The target is a DUF1176 domain-containing protein from Salinisphaera: MRTDRLAVLTSGLLAAALALSQAAWARADTVEARPAPATELACDGTADPALAADARSYALPDAGGMLWLVPCIRGSYQTAYNAVVVPEDGAPRRLLFALWRDQSWTGTADLFDPAFDPQTGILSDQYKDRGLGDCGGPRRWQWEGSDFRLREYRARSECNGSDAAFPVIFEAPADA

The starting design is a 64-residue minibinder: FEDFKREIRSLAQNIRGFTDEQKDETISNYLKEQGIEFTEDEKEQLQQVLKEEGVKLYKHVFDN

The predicted pose of the binder on its target:
């Protein structure tokens, strides 16, 4: 029933099955190896390998290069990602973002189930402190050609069951 | 250390809309949370990065 033609295609498919294994290895280099510095920079170099396949990449506006969103830790409600920019020229960099915690500002590499729109350059996430989603809050950033700028930060620290809108913690000034 | 400088520059750009006090708070808290002992040369380089990004640190930043 099967012919030596299929054996030839199977030799191509054996190369393709090995190339699926090797293409997984070689195609892993399109997911990881070509952006290996991005993967190495993300998650303090300790990302769960099972999560690496879920990394996403996007072209940045204004010839900014590539944005990589690299999953680090799968939590109960959300996955934490780090963001790495691979510019057209220059060294890749992990991005840091503003964090409002315990009524003070700090920085973090963590994004929670983030979304990026490559047409607008808007990056966003929403932290959920618990599954109900009544505490935590959304964050939005704008790509400005060389980096992201925080546009809006809303948050509520009390997990009180409220479905009211999150209070504004920061809103970017109107652009000139 | 070069990677870390790029991260600090990223954070400084992220918070460009903050007041000077908020920028100081953000950068200072982040640096303290890293728990890194910087050499004097590294401190100078970080201070230069922050100056270039318009961040003024009123507090001691490299205290530990």
């Amino acid at each position: 029933m099967r012919t030596d033609r299929l054996a030839v295609l199977t030799s191509g498919l054996l190369a393709a099955a090995l190339a699926l294994s090797q293409a997984a290895w070689a195609r892993a280099d399109t997911v990881e190896a070509r952006p290996a510095p991005a993967t190495e920079l993300a998650c303090d170099g300790t990302a769960d390998p099972a999560l690496a396949a879920d990394a996403r990449s996007y072209a940045l506006p204004d010839a900014g290069g590539m944005l990589w969103l690299v999953p680090c830790i799968r939590g109960s409600y959300q996955t934490a990602y780090n963001a790495v920019v691979v510019p057209e020229d220059g060294a890749p960099r992990r991005l840091l973002f503003a964090l409002w915690r315990d009524q003070s500002w700090t920085g973090t590499a963590d994004l929670f189930d983030p979304a990026f729109d490559p047409q607008t350059g808007i990056l966003s996430d929403q932290y959920k402190d618990r599954g109900l989603g009544d505490c935590g809050g959304p964050r939005r950033w704008q790509w400005e050609g060389s980096d992201f700028r925080l546009r809006e930060y809303r948050a509520r620290s009390e997990c009180n069951g409220s479905d009211a809108a999150f209070p504004v913690i920061f809103e970017a000034p109107a652009d000139a | 250390f070069e990677d870390f400088k790029r991260e600090i520059r990223s954070l400084a750009q992220n918070i460009r809309g903050f007041t000077d006090e908020q920028k100081d708070e953000t950068i200072s808290n982040y640096l303290k949370e890293q728990g890194i002992e910087f050499t004097e040369d590294e401190k100078e380089q970080l201070q230069q990065v922050l100056k270039e990004e318009g961040v003024k640190l009123y507090k001691h930043v490299f205290d530990n």

The site is built mostly from strands. The binder's first helix lies along target R93 to A98 and reaches W141 and D147, the following loop meets target R149, L150 and F170, and the second helix covers target R101 and S104 to G107. The structures and outcomes here all come from prediction rather than measurement. Each design mutates the incumbent, the best design so far.

## Design 1

The R6E + F18I + Y30S mutations are predicted to spare affinity for the target. E6 lets go of target A91 and R93, I18 keeps W105 and F170 but loses A98 and L150, and S30 gives up L96. New polar contacts elsewhere, including a salt bridge from binder R16 to target D147, may compensate. The start remains the incumbent.

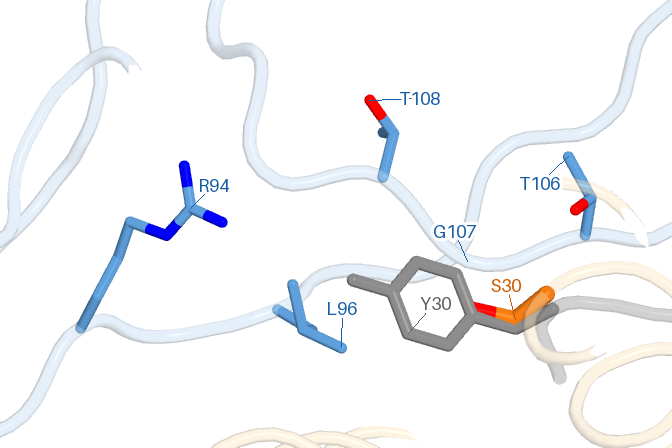
Y30S near target L96, T106 and G107, with the old side chain gray, the new one orange and target residues blue. Only one of the repeated predictions is pictured each time, with dashes for its possible hydrogen bonds; only those that persist from model to model count as bonds in the text.

## Design 2

For E7N + Q13V, the computed effect on binding is unfavorable. V13 still touches target D147, but neutral N7 loses the salt bridge to target R94, the likelier cost.

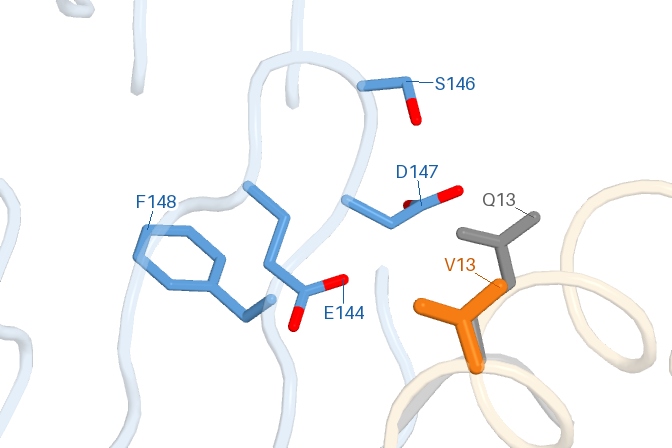
Q13V near target E144, S146 and D147.

## Design 3

Introducing E7H + N14P + F18T is expected to lower binding sharply. H7 trades the R94 salt bridge for a hydrogen bond, and T18 keeps only target F170. P14 has no side-chain amide to hydrogen-bond with target W141 and the A98 backbone, and proline also suits a helix poorly. Any of these could contribute.

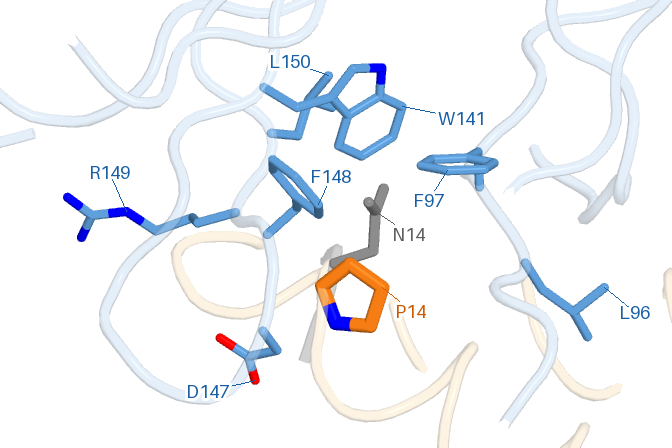
N14P near target F97, W141 and L150.

## Design 4

The E7D + R16K + D24F mutations boost predicted affinity. D7 preserves the salt bridge to target R94, K16 stays against target R149, and position 24 has no lasting target contact before or after. Binder R6 even loses its contacts, so the interface does not explain the gain. All three mutations enter the incumbent.

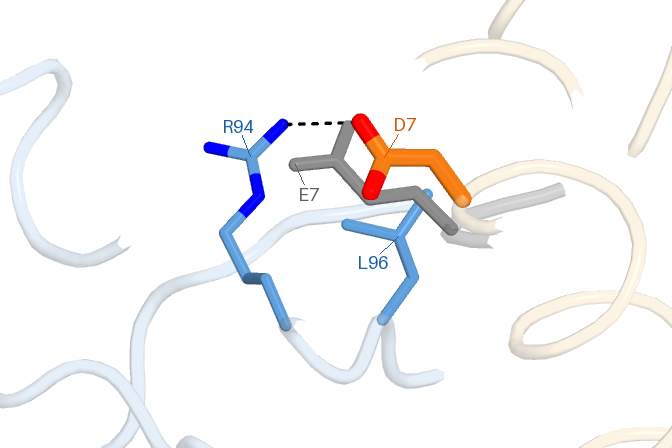
E7D beside target R94 and L96.

## Design 5

With S10E + T26N, the predicted effect is strongly unfavorable for binding. E10 gains a salt bridge to target R93, and N26 a hydrogen bond to the T106 backbone. But the serine's hydrogen bond to the backbone of target L96 disappears, and it may be worth more than either addition.

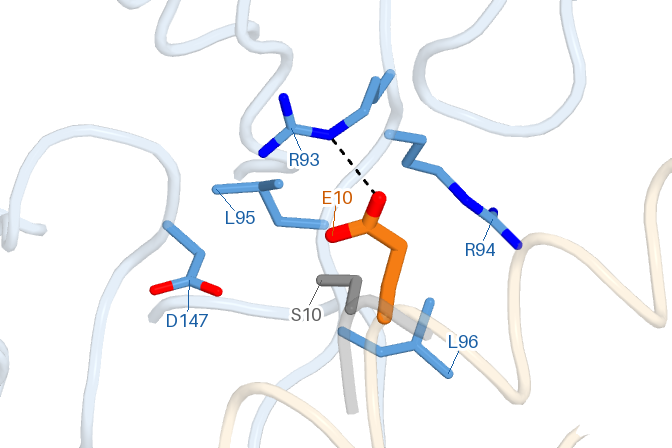
S10E among target R93, L95, L96 and D147.

## Design 6

Introducing S10H + E25K should, by prediction, lower binding a great deal. H10 hydrogen-bonds to target R93 and D147 but abandons L95 and the L96 backbone, while K25 leaves S104 and only grazes W105. Again, bonds to side chains seem a poor substitute for the serine's hold on the strand.

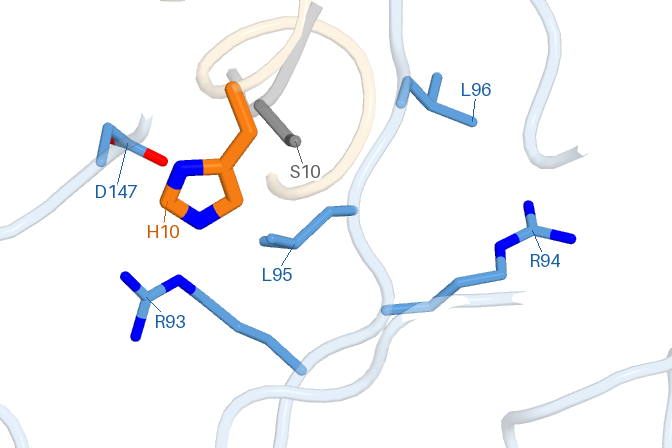
S10H among target R93, L95, L96 and D147.

## Design 7

The L11V + Q22Y + T26F mutations severely compromise predicted affinity. The original residues rest against target L96, F97, G107, W105 and T106, but the mutant cannot be placed reliably, so its contacts are unknown. Shrinking one side chain while adding two rings may spoil the fit.

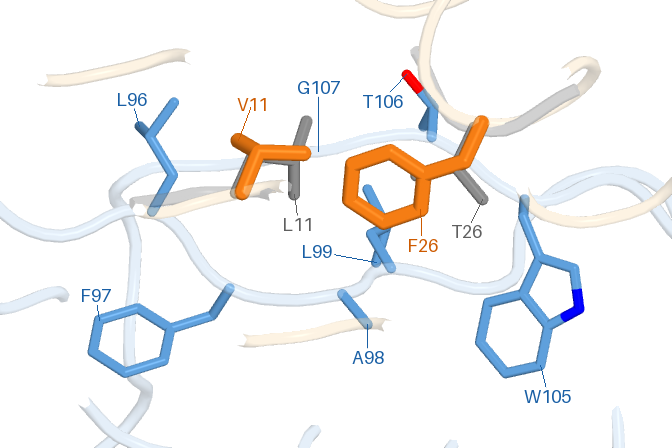
T26F and L11V near target L96, F97, W105 and T106.

## Design 8

For L11F + N14L + T26M, the modelled effect on binding is unfavorable. F11 keeps the leucine's partners, and M26 extends to target A98 and W105. L14, however, cannot make the asparagine's side-chain hydrogen bonds, and binder S10 loses its bond to target L96. The added hydrophobic contact apparently does not repay those losses.

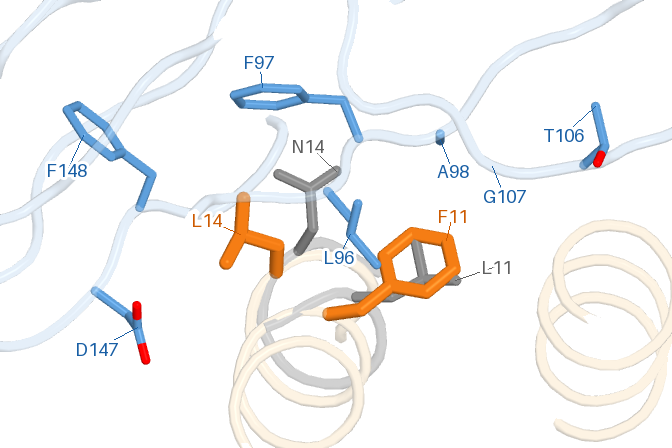
N14L and L11F near target L96, F97, G107 and F148.

## Design 9

Introducing D3N + G17S is expected to raise binding. Position 3 only brushes target L41 either way. In the binder's loop, glycine's glancing contacts give way to a serine that hydrogen-bonds to target R149 and rests on F170. That is the plausible source of the gain, though it is not tested alone. Both mutations join the incumbent.

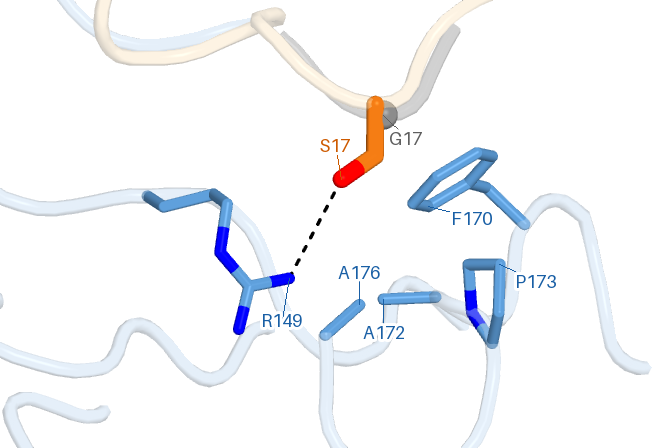
G17S beside target R149, F170 and P173.

## Design 10

The S10N + E33H mutations greatly compromise predicted affinity. N10 bonds to target R93 and the R94 backbone instead of L96. H33 keeps the hydrogen bond to target T106 but loses the salt bridge to R101. Both changes remove a polar anchor, so the blame may be shared.

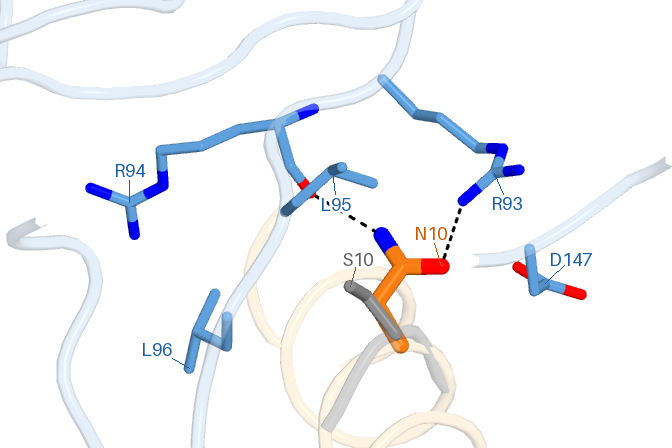
S10N among target R93, R94 and L96.

## Design 11

With S10G + I15L + F18M, the computed effect on binding is very unfavorable. L15 settles against target A98 and M18 loses L150. G10 has no hydroxyl for the L96 backbone, and binder N14 loses its bonds to A98 and W141 as well. Smallness alone seems insufficient at position 10, and glycine may also loosen the helix.

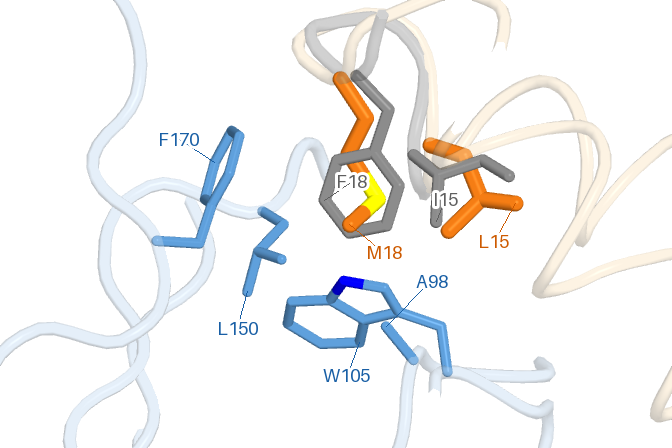
F18M and I15L near target A98, W105, L150 and F170.

## Design 12

Introducing Q13Y + S17D + E33Y lowers predicted binding. Y13 spreads across target E144, D147, F148 and R149, and D17 forms a salt bridge with R149. Y33, though, loses both the R101 salt bridge and the T106 hydrogen bond, which may outweigh the new contacts.

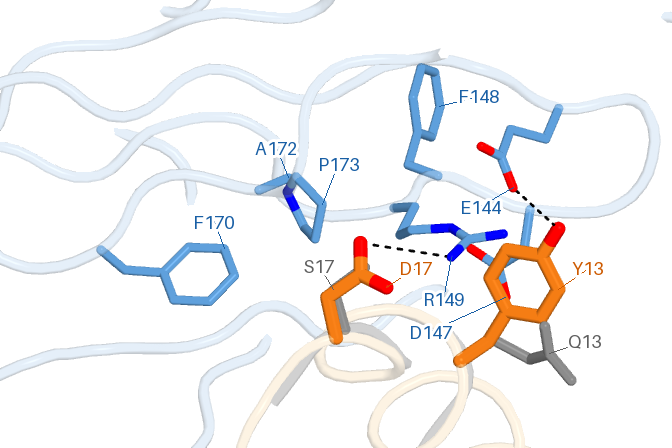
S17D and Q13Y near target E144, D147, R149 and F170.

## Design 13

The R6E + S17N + F18L mutations are predicted to spare affinity. E6 leaves target R93, N17 hydrogen-bonds to the L150 backbone instead of R149, and L18 keeps W105 and F170. Together with design 1, this suggests that binder R6 is dispensable and that position 18 need not be aromatic. The incumbent stays.

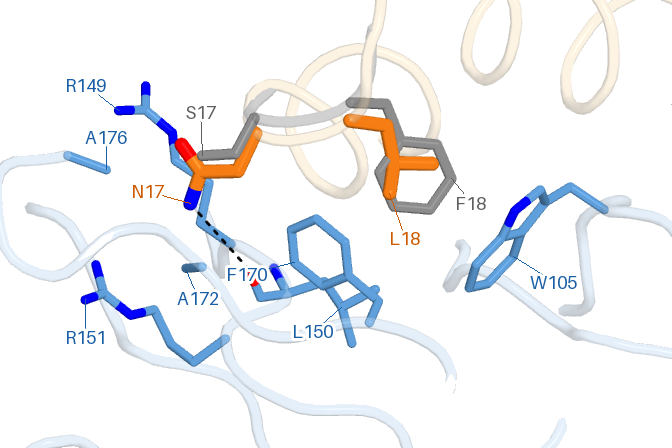
S17N and F18L near target W105, R149, L150 and F170.

## Design 14

For D7Y + L11D, the predicted effect on binding is heavily unfavorable. Y7 lies against target R94 without a salt bridge. D11 loses target F97 and G107 and puts a charge beside hydrophobic L96, where shedding water is probably costly.

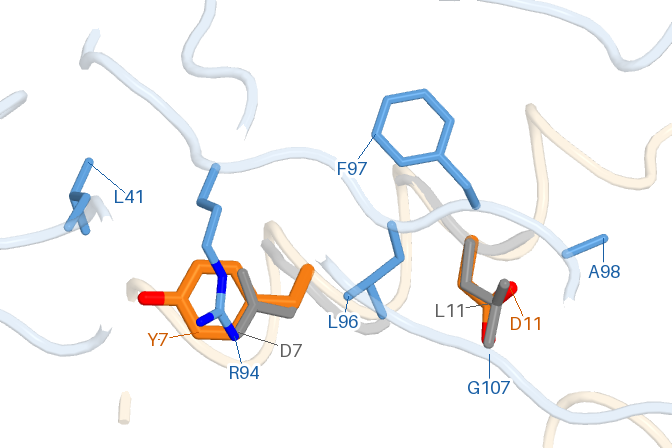
D7Y and L11D near target R94, L96, F97 and G107.

## Design 15

Introducing L11N + E33D is expected to lower binding steeply. D33 is shorter and fits less closely against target T106, but keeps that hydrogen bond and the R101 salt bridge. N11 loses target F97 and G107, making it the main suspect: even an uncharged polar residue seems ill suited here.

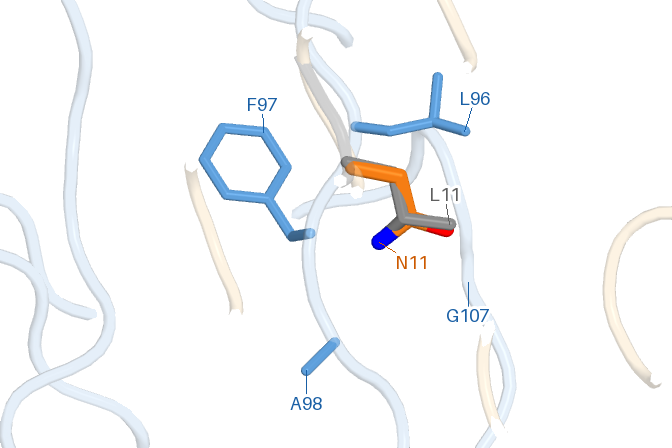
L11N near target L96, F97 and G107.

## Design 16

The D7E + T26A + E40D mutations spare predicted affinity. E7 maintains the salt bridge to target R94, A26 still touches W105 and T106, and position 40 stays off the interface. The threonine hydroxyl at 26 thus looks unnecessary. None of these is carried forward from this design.

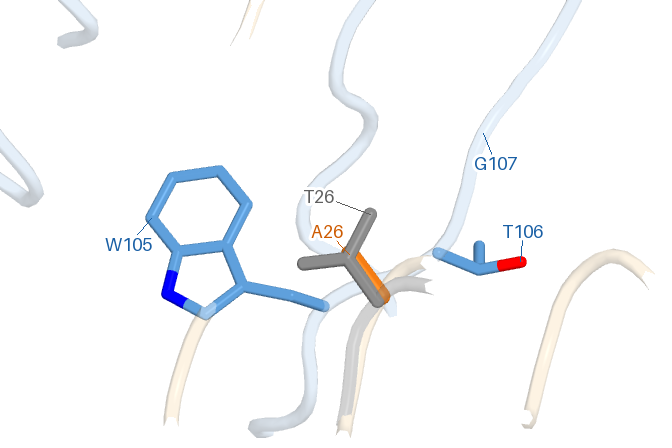
T26A beside target W105, T106 and G107.

## Design 17

With D7E + E25W, the computed effect is favorable for binding. E7 again pairs with target R94, while W25 leaves S104 and only skims W105. Elsewhere, binder S10 gains a bond to target D147, and binder R6 and F18 reach A91 and A98. D7E and the D147 bond also appear in the neutral design 16, which hints at W25, but its own contacts offer no explanation. This becomes the incumbent.

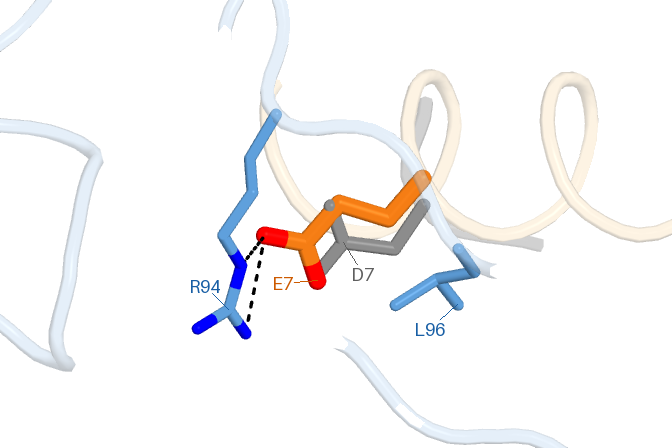
D7E beside target R94 and L96.

## Design 18

Introducing N14Y + Y30V is predicted to lower binding drastically. Y14 touches more of the target and still bonds to W141, but loses the hydrogen bonds to the A98 and F148 backbones. V30 loses target L96 and the backbone bond to T106. Binder S10 also comes off L96, suggesting that the bulky ring at 14 displaces the helix.

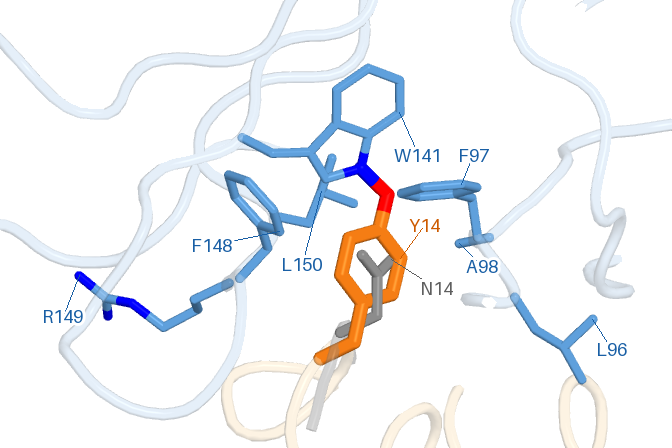
N14Y among target F97, A98, W141 and F148.

## What the target wants

The best design overall is design 17, predicted to bind far better than the start: FENFKREIRSLAQNIKSFTDEQKFWTISNYLKEQGIEFTEDEKEQLQQVLKEEGVKLYKHVFDN

It carries D3N + R16K + G17S + D24F + E25W, with position 7 back at glutamate.

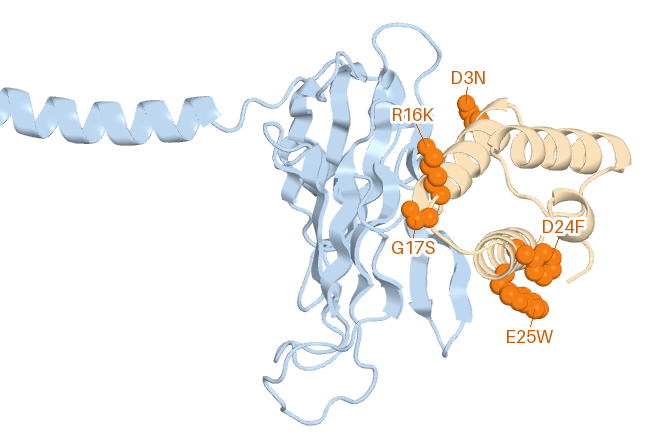
The final complex, with the target pale blue, the binder pale orange and side chains that differ from the start as orange spheres.

Because the mutations always come in groups, the preferences at single positions are inferences. The predictions favor a core of binder S10, L11 and N14. Serine bonds to the target L96 backbone, leucine fills the hydrophobic patch at L96, F97 and G107, and asparagine links W141 with the A98 and F148 backbones. Every design that replaces one of them fares worse.

Around that core, they favor acidic residues at binder positions 7 and 33, facing target R94 and R101. Aspartate or glutamate serves at 7, while glutamate is the supported choice at 33. The loop suits a small hydrogen-bonding residue at 17, near target R149, and phenylalanine, leucine or isoleucine at 18, against W105 and F170. Position 6 is permissive, and 26 tolerates alanine. F24 and W25 belong to designs with better predicted binding, but have no clear interface role.

The changes to avoid, by these predictions, are polar residues at 11, loss of either acidic anchor, and larger side chains at 10 or 14 that gain contacts at the expense of hydrogen bonds to the target's backbone.